# A helical minibinder against the terminase small subunit

The binder covered a long, mostly helical surface of the terminase small subunit, where exposed hydrophobic side chains lay among polar and charged ones. The starting design, an 85-residue minibinder, laid two helices along this surface. All structures and binding outcomes described here were computed, and none came from an experiment.

Target sequence: MSLTVKQEIFVQRLIEGYSQREAYKFAYDCDNMKDETIDTRASRLLKECKVSARYEELKNELKQKMFYTVEKANEDLEWIKNKAKEDIEYRGIKQANATTYLGAVKQQIDLNGITIKEAKEDIDNVIKFEIVGAKNE

Starting binder: QDEEDDEERERIRRQKFALRFLEQLLKDLKEFLELVKEQARRDGGGDEAAQFAKKVRRQIESAEEQIRQLKRILRRRRRRRRRKQ

A model of the two together, with the target as the first chain:
Amino acid sequence: MSLTVKQEIFVQRLIEGYSQREAYKFAYDCDNMKDETIDTRASRLLKECKVSARYEELKNELKQKMFYTVEKANEDLEWIKNKAKEDIEYRGIKQANATTYLGAVKQQIDLNGITIKEAKEDIDNVIKFEIVGAKNE
Amino acid sequence: QDEEDDEERERIRRQKFALRFLEQLLKDLKEFLELVKEQARRDGGGDEAAQFAKKVRRQIESAEEQIRQLKRILRRRRRRRRRKQ
């Protein structure tokens, strides 16, 4: 169950941040079409079961890539923390080494705050989708 | 249906990873607090050591709050998955 080439182009452009109108224009020949007609067709296309499923699949993959980037950032922050800790053990606590250590920790806390905020939004969106889905049927 | 279950499983996996990370970070912060306290005892308890200890305790509190939030989120997800099955 795969999308047509044009459907795949449409979904990929949406993931890249283009509007529905722009994404549709990339995928389909819109010569002699009014913008309102393009918007209507783009909306209908996105609501098709296969297209919507592919779009959500790609959004999840993008979130996974962002999560991997957070992991890399945390590794770098751990390295900085370890170097500061080594200096603390060698020279004792100094303003520079303690500020470096605590600064890295703060950035790690901030990164996890982003993850928690996204987790809360995902739960809220699932609840909204279940309510809207039941009403539309 | 299978696609929604896979997405939910991946979200739970990411949240469990974040929880494990926070638990390790909390352990590291508590160890660092002990280093700050030990240094303060040796140096006679200067203002710098007290200020750093206060900052470490604030970060411990932040990590503990994040742990509580993630545990609550994970409990909600488990309850909804059980109802769907």
């Amino acid at each position: 169950m795969s999308l047509t080439v044009k459907q795949e182009i449409f979904v990929q452009r949406l993931i890249e941040g283009y509007s529905q109108r722009e994404a549709y224009k990339f995928a389909y020949d819109c010569d002699n079409m009014k913008d309102e007609t393009i918007d209507t067709r783009a909306s209908r296309l996105l609501k098709e079961c296969k297209v919507s499923a592919r779009y959500e699949e790609l959004k999840n993959e993008l979130k996974q890539k962002m999560f991997y980037t957070v992991e890399k950032a945390n590794e770098d922050l751990e390295w900085i923390k370890n170097k500061a800790k080594e200096d603390i053990e060698y020279r004792g606590i100094k303003q520079a080494n303690a500020t470096t250590y605590l600064g890295a920790v703060k950035q790690q806390i901030d990164l996890n705050g982003i993850t928690i905020k996204e987790a809360k939004e995902d739960i809220d969106n699932v609840i909204k989708f279940e309510i809207v889905g039941a009403k539309n049927e | 249906q299978d696609e929604e279950d896979d997405e939910e499983r991946e979200r739970i996996r990411r949240q469990k990873f974040a929880l494990r990370f926070l638990e390790q970070l909390l352990k590291d912060l508590k160890e660092f607090l002990e280093l700050v306290k030990e240094q303060a005892r040796r140096d006679g308890g200067g203002d710098e050591a007290a200020q750093f200890a206060k900052k470490v305790r604030r970060q411990i509190e932040s990590a503990e709050e994040q742990i509580r939030q993630l545990k609550r989120i994970l409990r909600r997800r488990r309850r909804r998955r059980r109802r769907k099955q």

Each mutant was built from the current lead, the best design up to that point, and compared with it. Residues belong to the binder unless identified as the target's.

## Along the two helices

With L70M, the binder was predicted to bind about as before. Leucine and methionine both rested against target I116 from the second helix, suggesting that either flexible or branched hydrophobic side chains suited this spot. The starting design remained the lead.

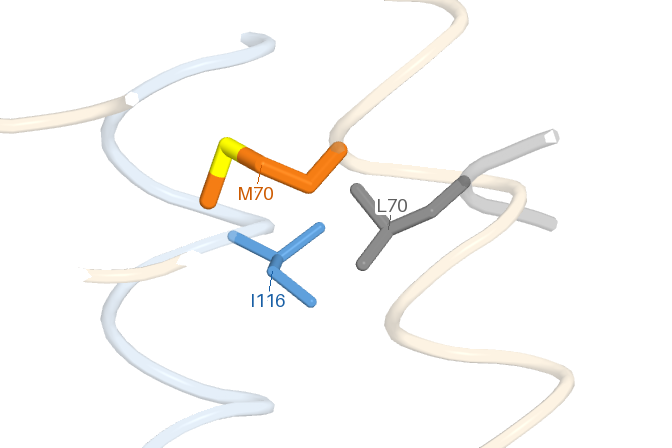
L70M beside target I116, with the old side chain in gray, the new one in orange and the target in blue. These views use one predicted model apiece and draw its polar contacts as dashes; the discussion ignores those that don't recur across predictions.

The combination of Q59M, I73F and R80W plausibly left binding about the same, according to the prediction, and was not kept. Q59 had hydrogen-bonded to the backbone of target L102, which methionine only grazed. F73 lost the isoleucine's contacts with target A119, K120 and I123, and W80 found no lasting partner. The binder shifted, however, and D28 gained a salt bridge to target K81, which may have helped offset these losses.

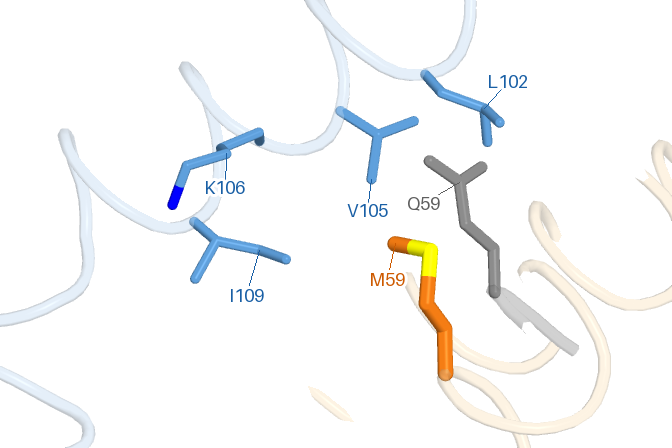
Q59M with target L102, V105, K106 and I109.

Together, A18I, L25I and D28W were predicted to weaken binding greatly and were discarded. In the first helix, A18 had skimmed target N112 and T115, L25 had leaned on target V105, and D28 had sat near the like charge of target E78. The mutant could not be placed reliably on the target, so its contacts offered no explanation.

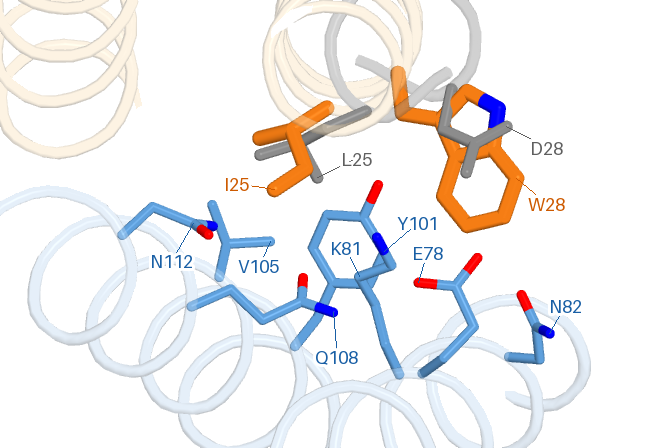
L25I and D28W with nearby target residues, including E78, K81 and V105.

## The middle of the interface

L22F appeared beneficial to predicted binding and became the current lead. Leucine, midway along the first helix, had packed against target N112, whereas phenylalanine also reached target I109 and G113. Glycine leaves room on a helix surface, and the broad ring probably made use of it. The gain came despite a shift that cost contacts elsewhere, including the hydrogen bond from Q39 to the backbone of target I93.

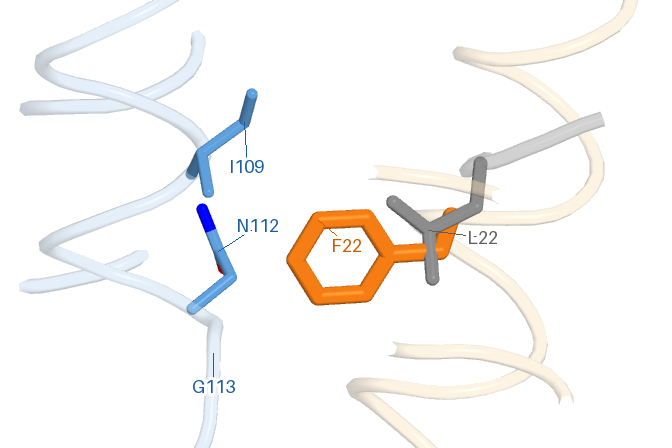
L22F with target I109, N112 and G113.

Following E10Q, F32L and Q59V, predicted binding was sharply reduced, and the lead stood. F32 had touched target I88 and Y101, but the smaller leucine retained only Y101. V59 could not make the glutamine's hydrogen bond and only brushed target L102, V105 and I109, while Q10 grazed target K63. Because Q59M had been tolerated without that bond, lost packing seemed a likelier cause, although no mutation was tested alone.

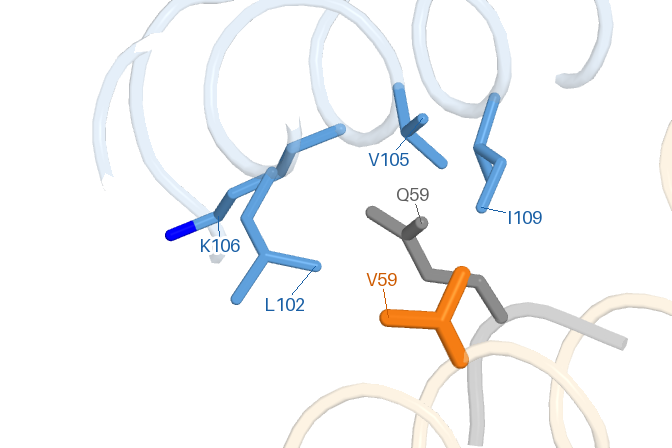
Q59V with target L102, V105, K106 and I109.

Due to K55Y, R76L and R77K, the modelled interaction was undermined, and this mutant was dropped. Little changed at these second-helix sites: Y55 still met target L102, L76 remained marginal, and K77 preserved the salt bridge to target D122. The binder moved, though, and Q59 lost both its hydrogen bond and its contact with target V105, which may have contributed.

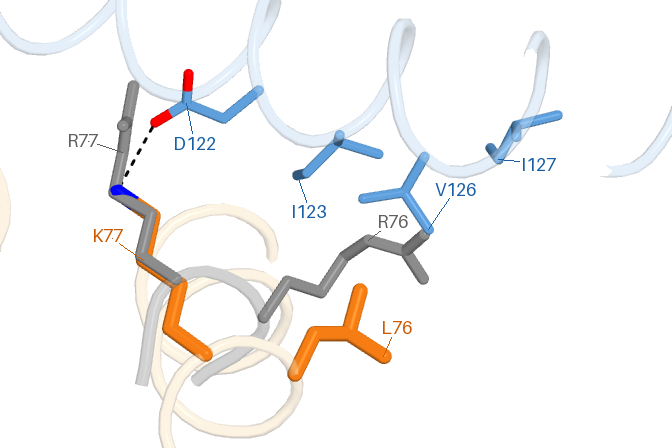
R77K and R76L with target D122, I123, V126 and I127.

With D6Q, F21N and Q66L, the binder was expected to bind far less avidly, so none was retained. Position 6 stayed clear of the target. N21 hydrogen-bonded to target N112 but gave up the ring's packing against target Q108. L66 met target I116 in place of the glutamine's contact with target G113 and hydrogen bond to the backbone of target I114. The new polar contact apparently could not repay the combined losses.

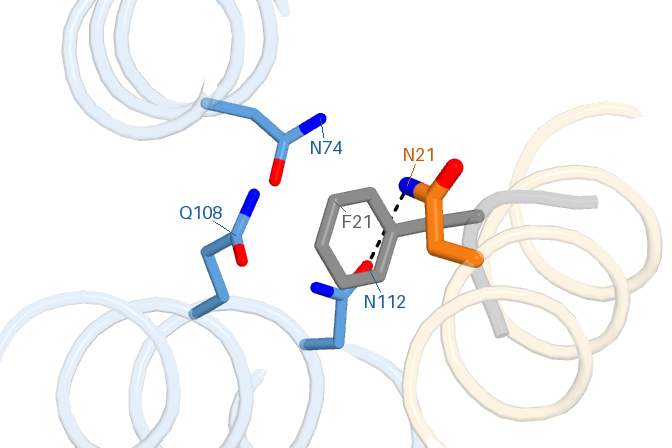
F21N with target N74, Q108 and N112.

A mutant carrying Q1E, E10D and I73M was predicted to bind much like the lead and did not replace it. Positions 1 and 10 made no lasting contact before or after. M73 added target I114 and A119 to the isoleucine's contact with target D122, showing that touching more residues need not improve a prediction.

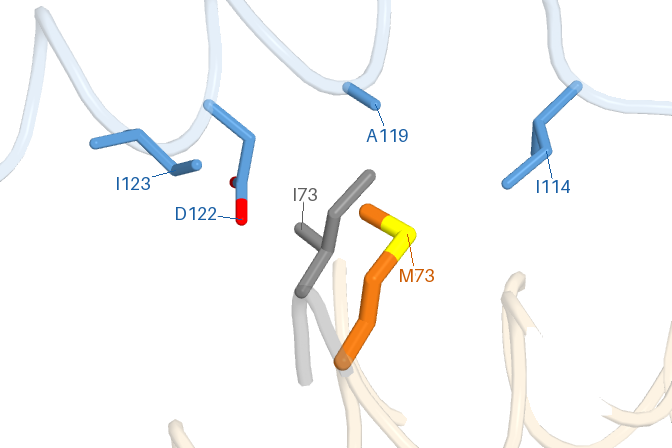
I73M with target I114, A119, D122 and I123.

F22K was predicted to weaken binding severely, and phenylalanine was kept. Lysine hydrogen-bonded to the backbone of target I109 but lost the ring's packing against target I109, N112 and G113. The binder shifted, and L25 left target V105. With leucine intermediate, the series suggested that position 22 rewarded broad nonpolar coverage, which a slender, charged side chain could not supply.

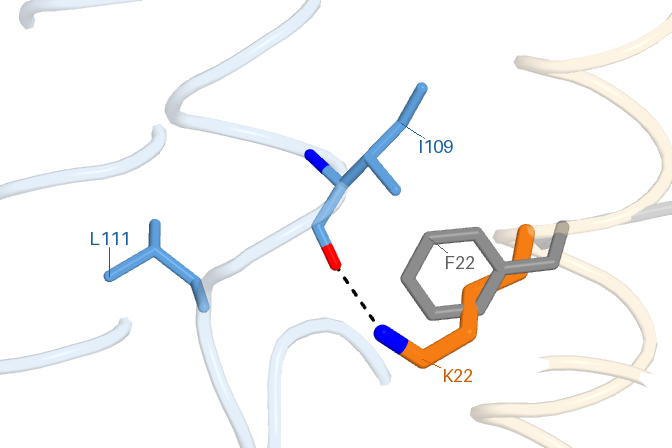
F22K with target I109 and L111, the old binder superimposed on the new pose.

## Outer positions and the patch around target I93

R58E appeared inconsequential for computed binding and was not adopted. Neither side chain engaged the target from this second-helix position, which probably explained why reversing the charge mattered so little.

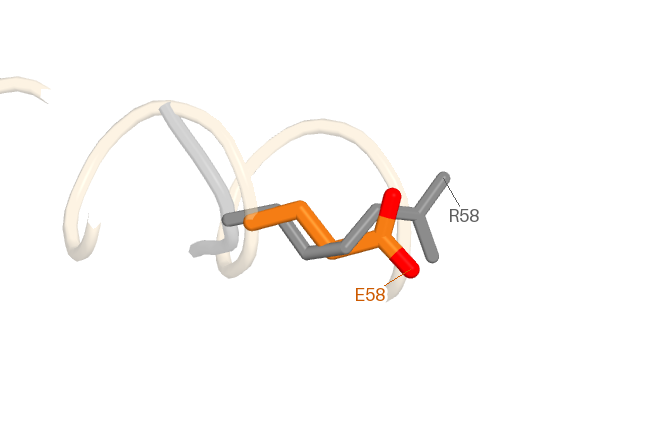
R58E, with no target residue near enough to be drawn.

Following E10Y, L29F and D43L, predicted binding fell steeply, and the lead was unchanged. E10 and D43 had made no stable contacts, while L29 had packed against target V105. A ring at position 29 might have crowded that site, but the mutant yielded no trustworthy bound structure with which to check.

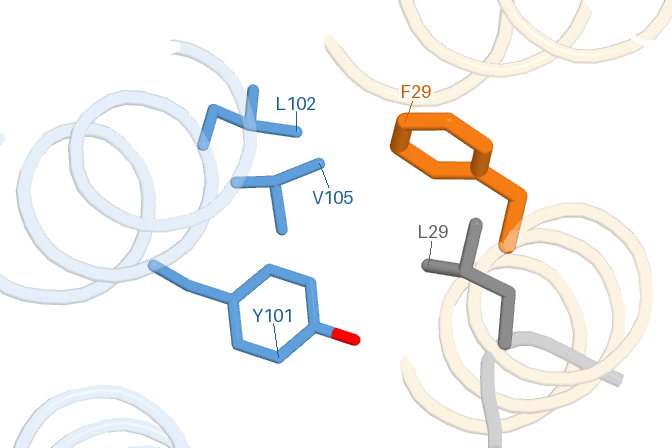
L29F with target Y101, L102 and V105.

Due to R13Q, V36F and R80L, the predicted interaction was weakened, and the set was rejected. Q13 lost a faint contact with target F67, F36 met target I93 as valine had, and position 80 exchanged target F129 for V126. As the binder shifted, F52 lost touch with target I93, perhaps displaced by the added bulk. The contacts did not single out a cause.

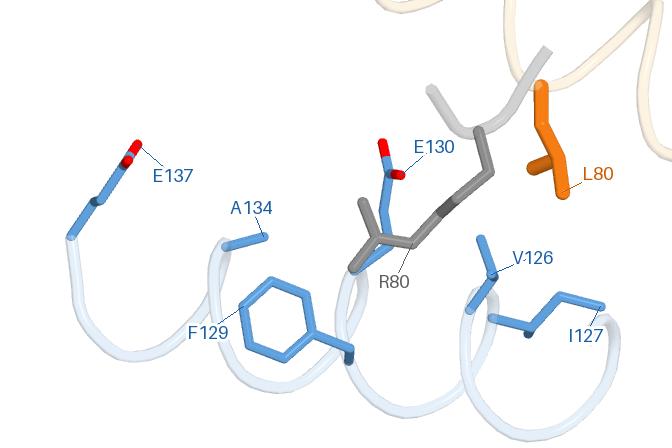
R80L with nearby target residues, including V126, F129 and E130.

With R11N, A18L and F52I, the binder was expected to bind more avidly, and this mutant became the current lead. N11 traded a glancing contact with target D122 for a hydrogen bond to target K63. L18 packed against target N112 and T115, where alanine had hardly reached. I52 kept only target A98 of the ring's three partners, but in the shifted pose F32 gained target I93 and A98, and F22 gained target I116. The helices may have seated better, though credit belonged to the three mutations jointly.

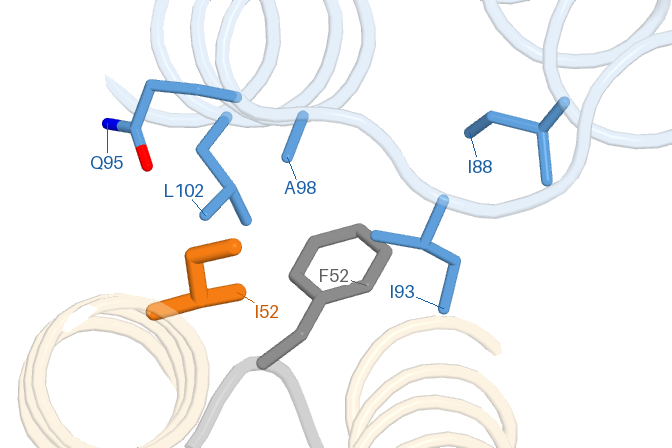
F52I with target I88, I93, Q95, A98 and L102.

## The charged edge

The combination of A50K, R77A and K84R was predicted to bind less well and was set aside. Position 50 stayed out of contact. Alanine removed the salt bridge from R77 to target D122 and its packing against target I123. R84 formed a salt bridge to target E130, but R80 lost its own, so one ion pair had apparently just replaced another.

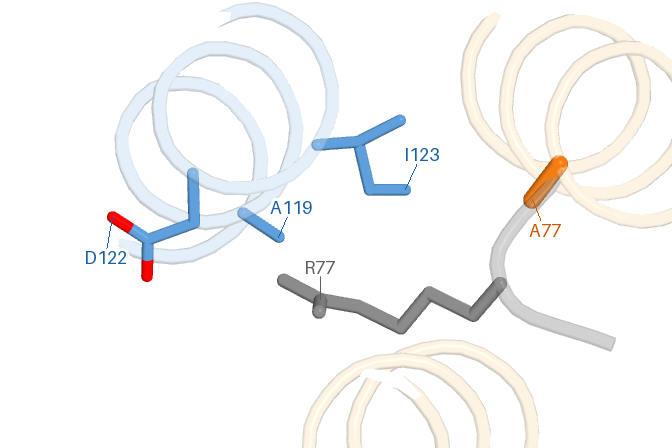
R77A with target A119, D122 and I123.

E61R was predicted to leave binding essentially unchanged and was not carried forward. Like position 58, this second-helix site made no persistent target contact with either charge.

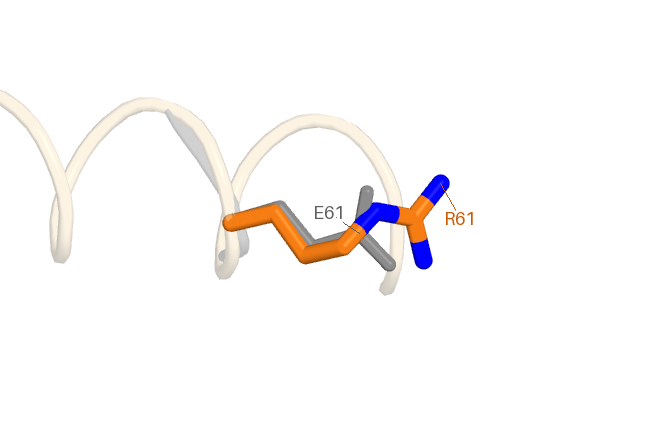
E61R, with no target residue within drawing distance.

E7Q, Q39I and R80K together appeared highly detrimental to modelled binding, and the lead was retained. Q7 gained a hydrogen bond to target N60, but I39 lost the one to the backbone of target I93. K80 lost the arginine's packing against target V126 and its salt bridge to target E130, and R77 lost its bridge to target D122. Even a substitution that conserved charge had not conserved contacts, although its share of the decline was unknown.

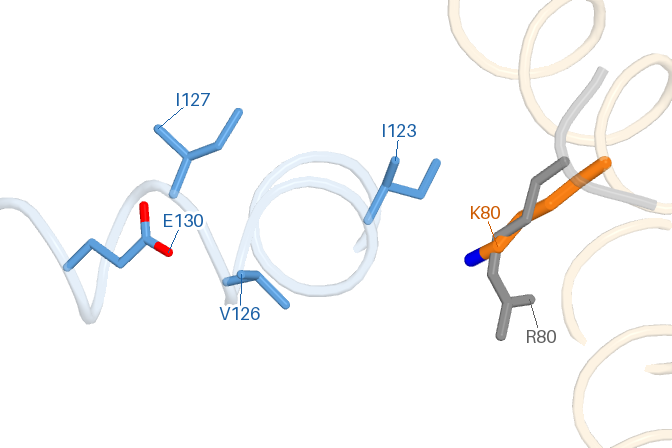
R80K with target I123, V126, I127 and E130.

## What the target favored

The best design carried L22F together with R11N, A18L and F52I. It had a confidently modelled interface and was predicted to bind far better than the starting design.

Final binder: QDEEDDEERENIRRQKFLLRFFEQLLKDLKEFLELVKEQARRDGGGDEAAQIAKKVRRQIESAEEQIRQLKRILRRRRRRRRRKQ

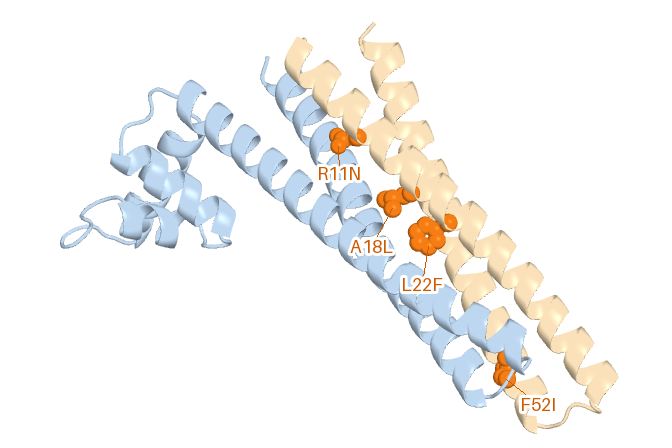
The final complex, with the target in pale blue, the binder in pale orange and the side chains that differ from the start as orange spheres.

The predictions favored a hydrophobic face on the first helix. The clearest preference was for an aromatic ring at position 22, against target I109, N112 and I116. Around it, L18 and F21 covered target N112, T115 and Q108, L25 and L29 met target V105, and F32 spanned target I88, I93, A98, Y101 and L102. On the second helix, aliphatic I52, V56, L70 and I73 continued the packing.

Polar side chains were favored where they had partners: N11 with target K63, Q39 and Q59 with the target backbone, and R76, R77 and R80 with target D124, D122 and E130. These preferences were less certain, since they rested on contacts and combined mutations.

The predictions argued against lysine at position 22 and, more tentatively, against shrinking F21 or F32, enlarging L29, or removing the arginines' salt bridges. Charge reversals away from the target, at positions 58 and 61, offered no predicted gain.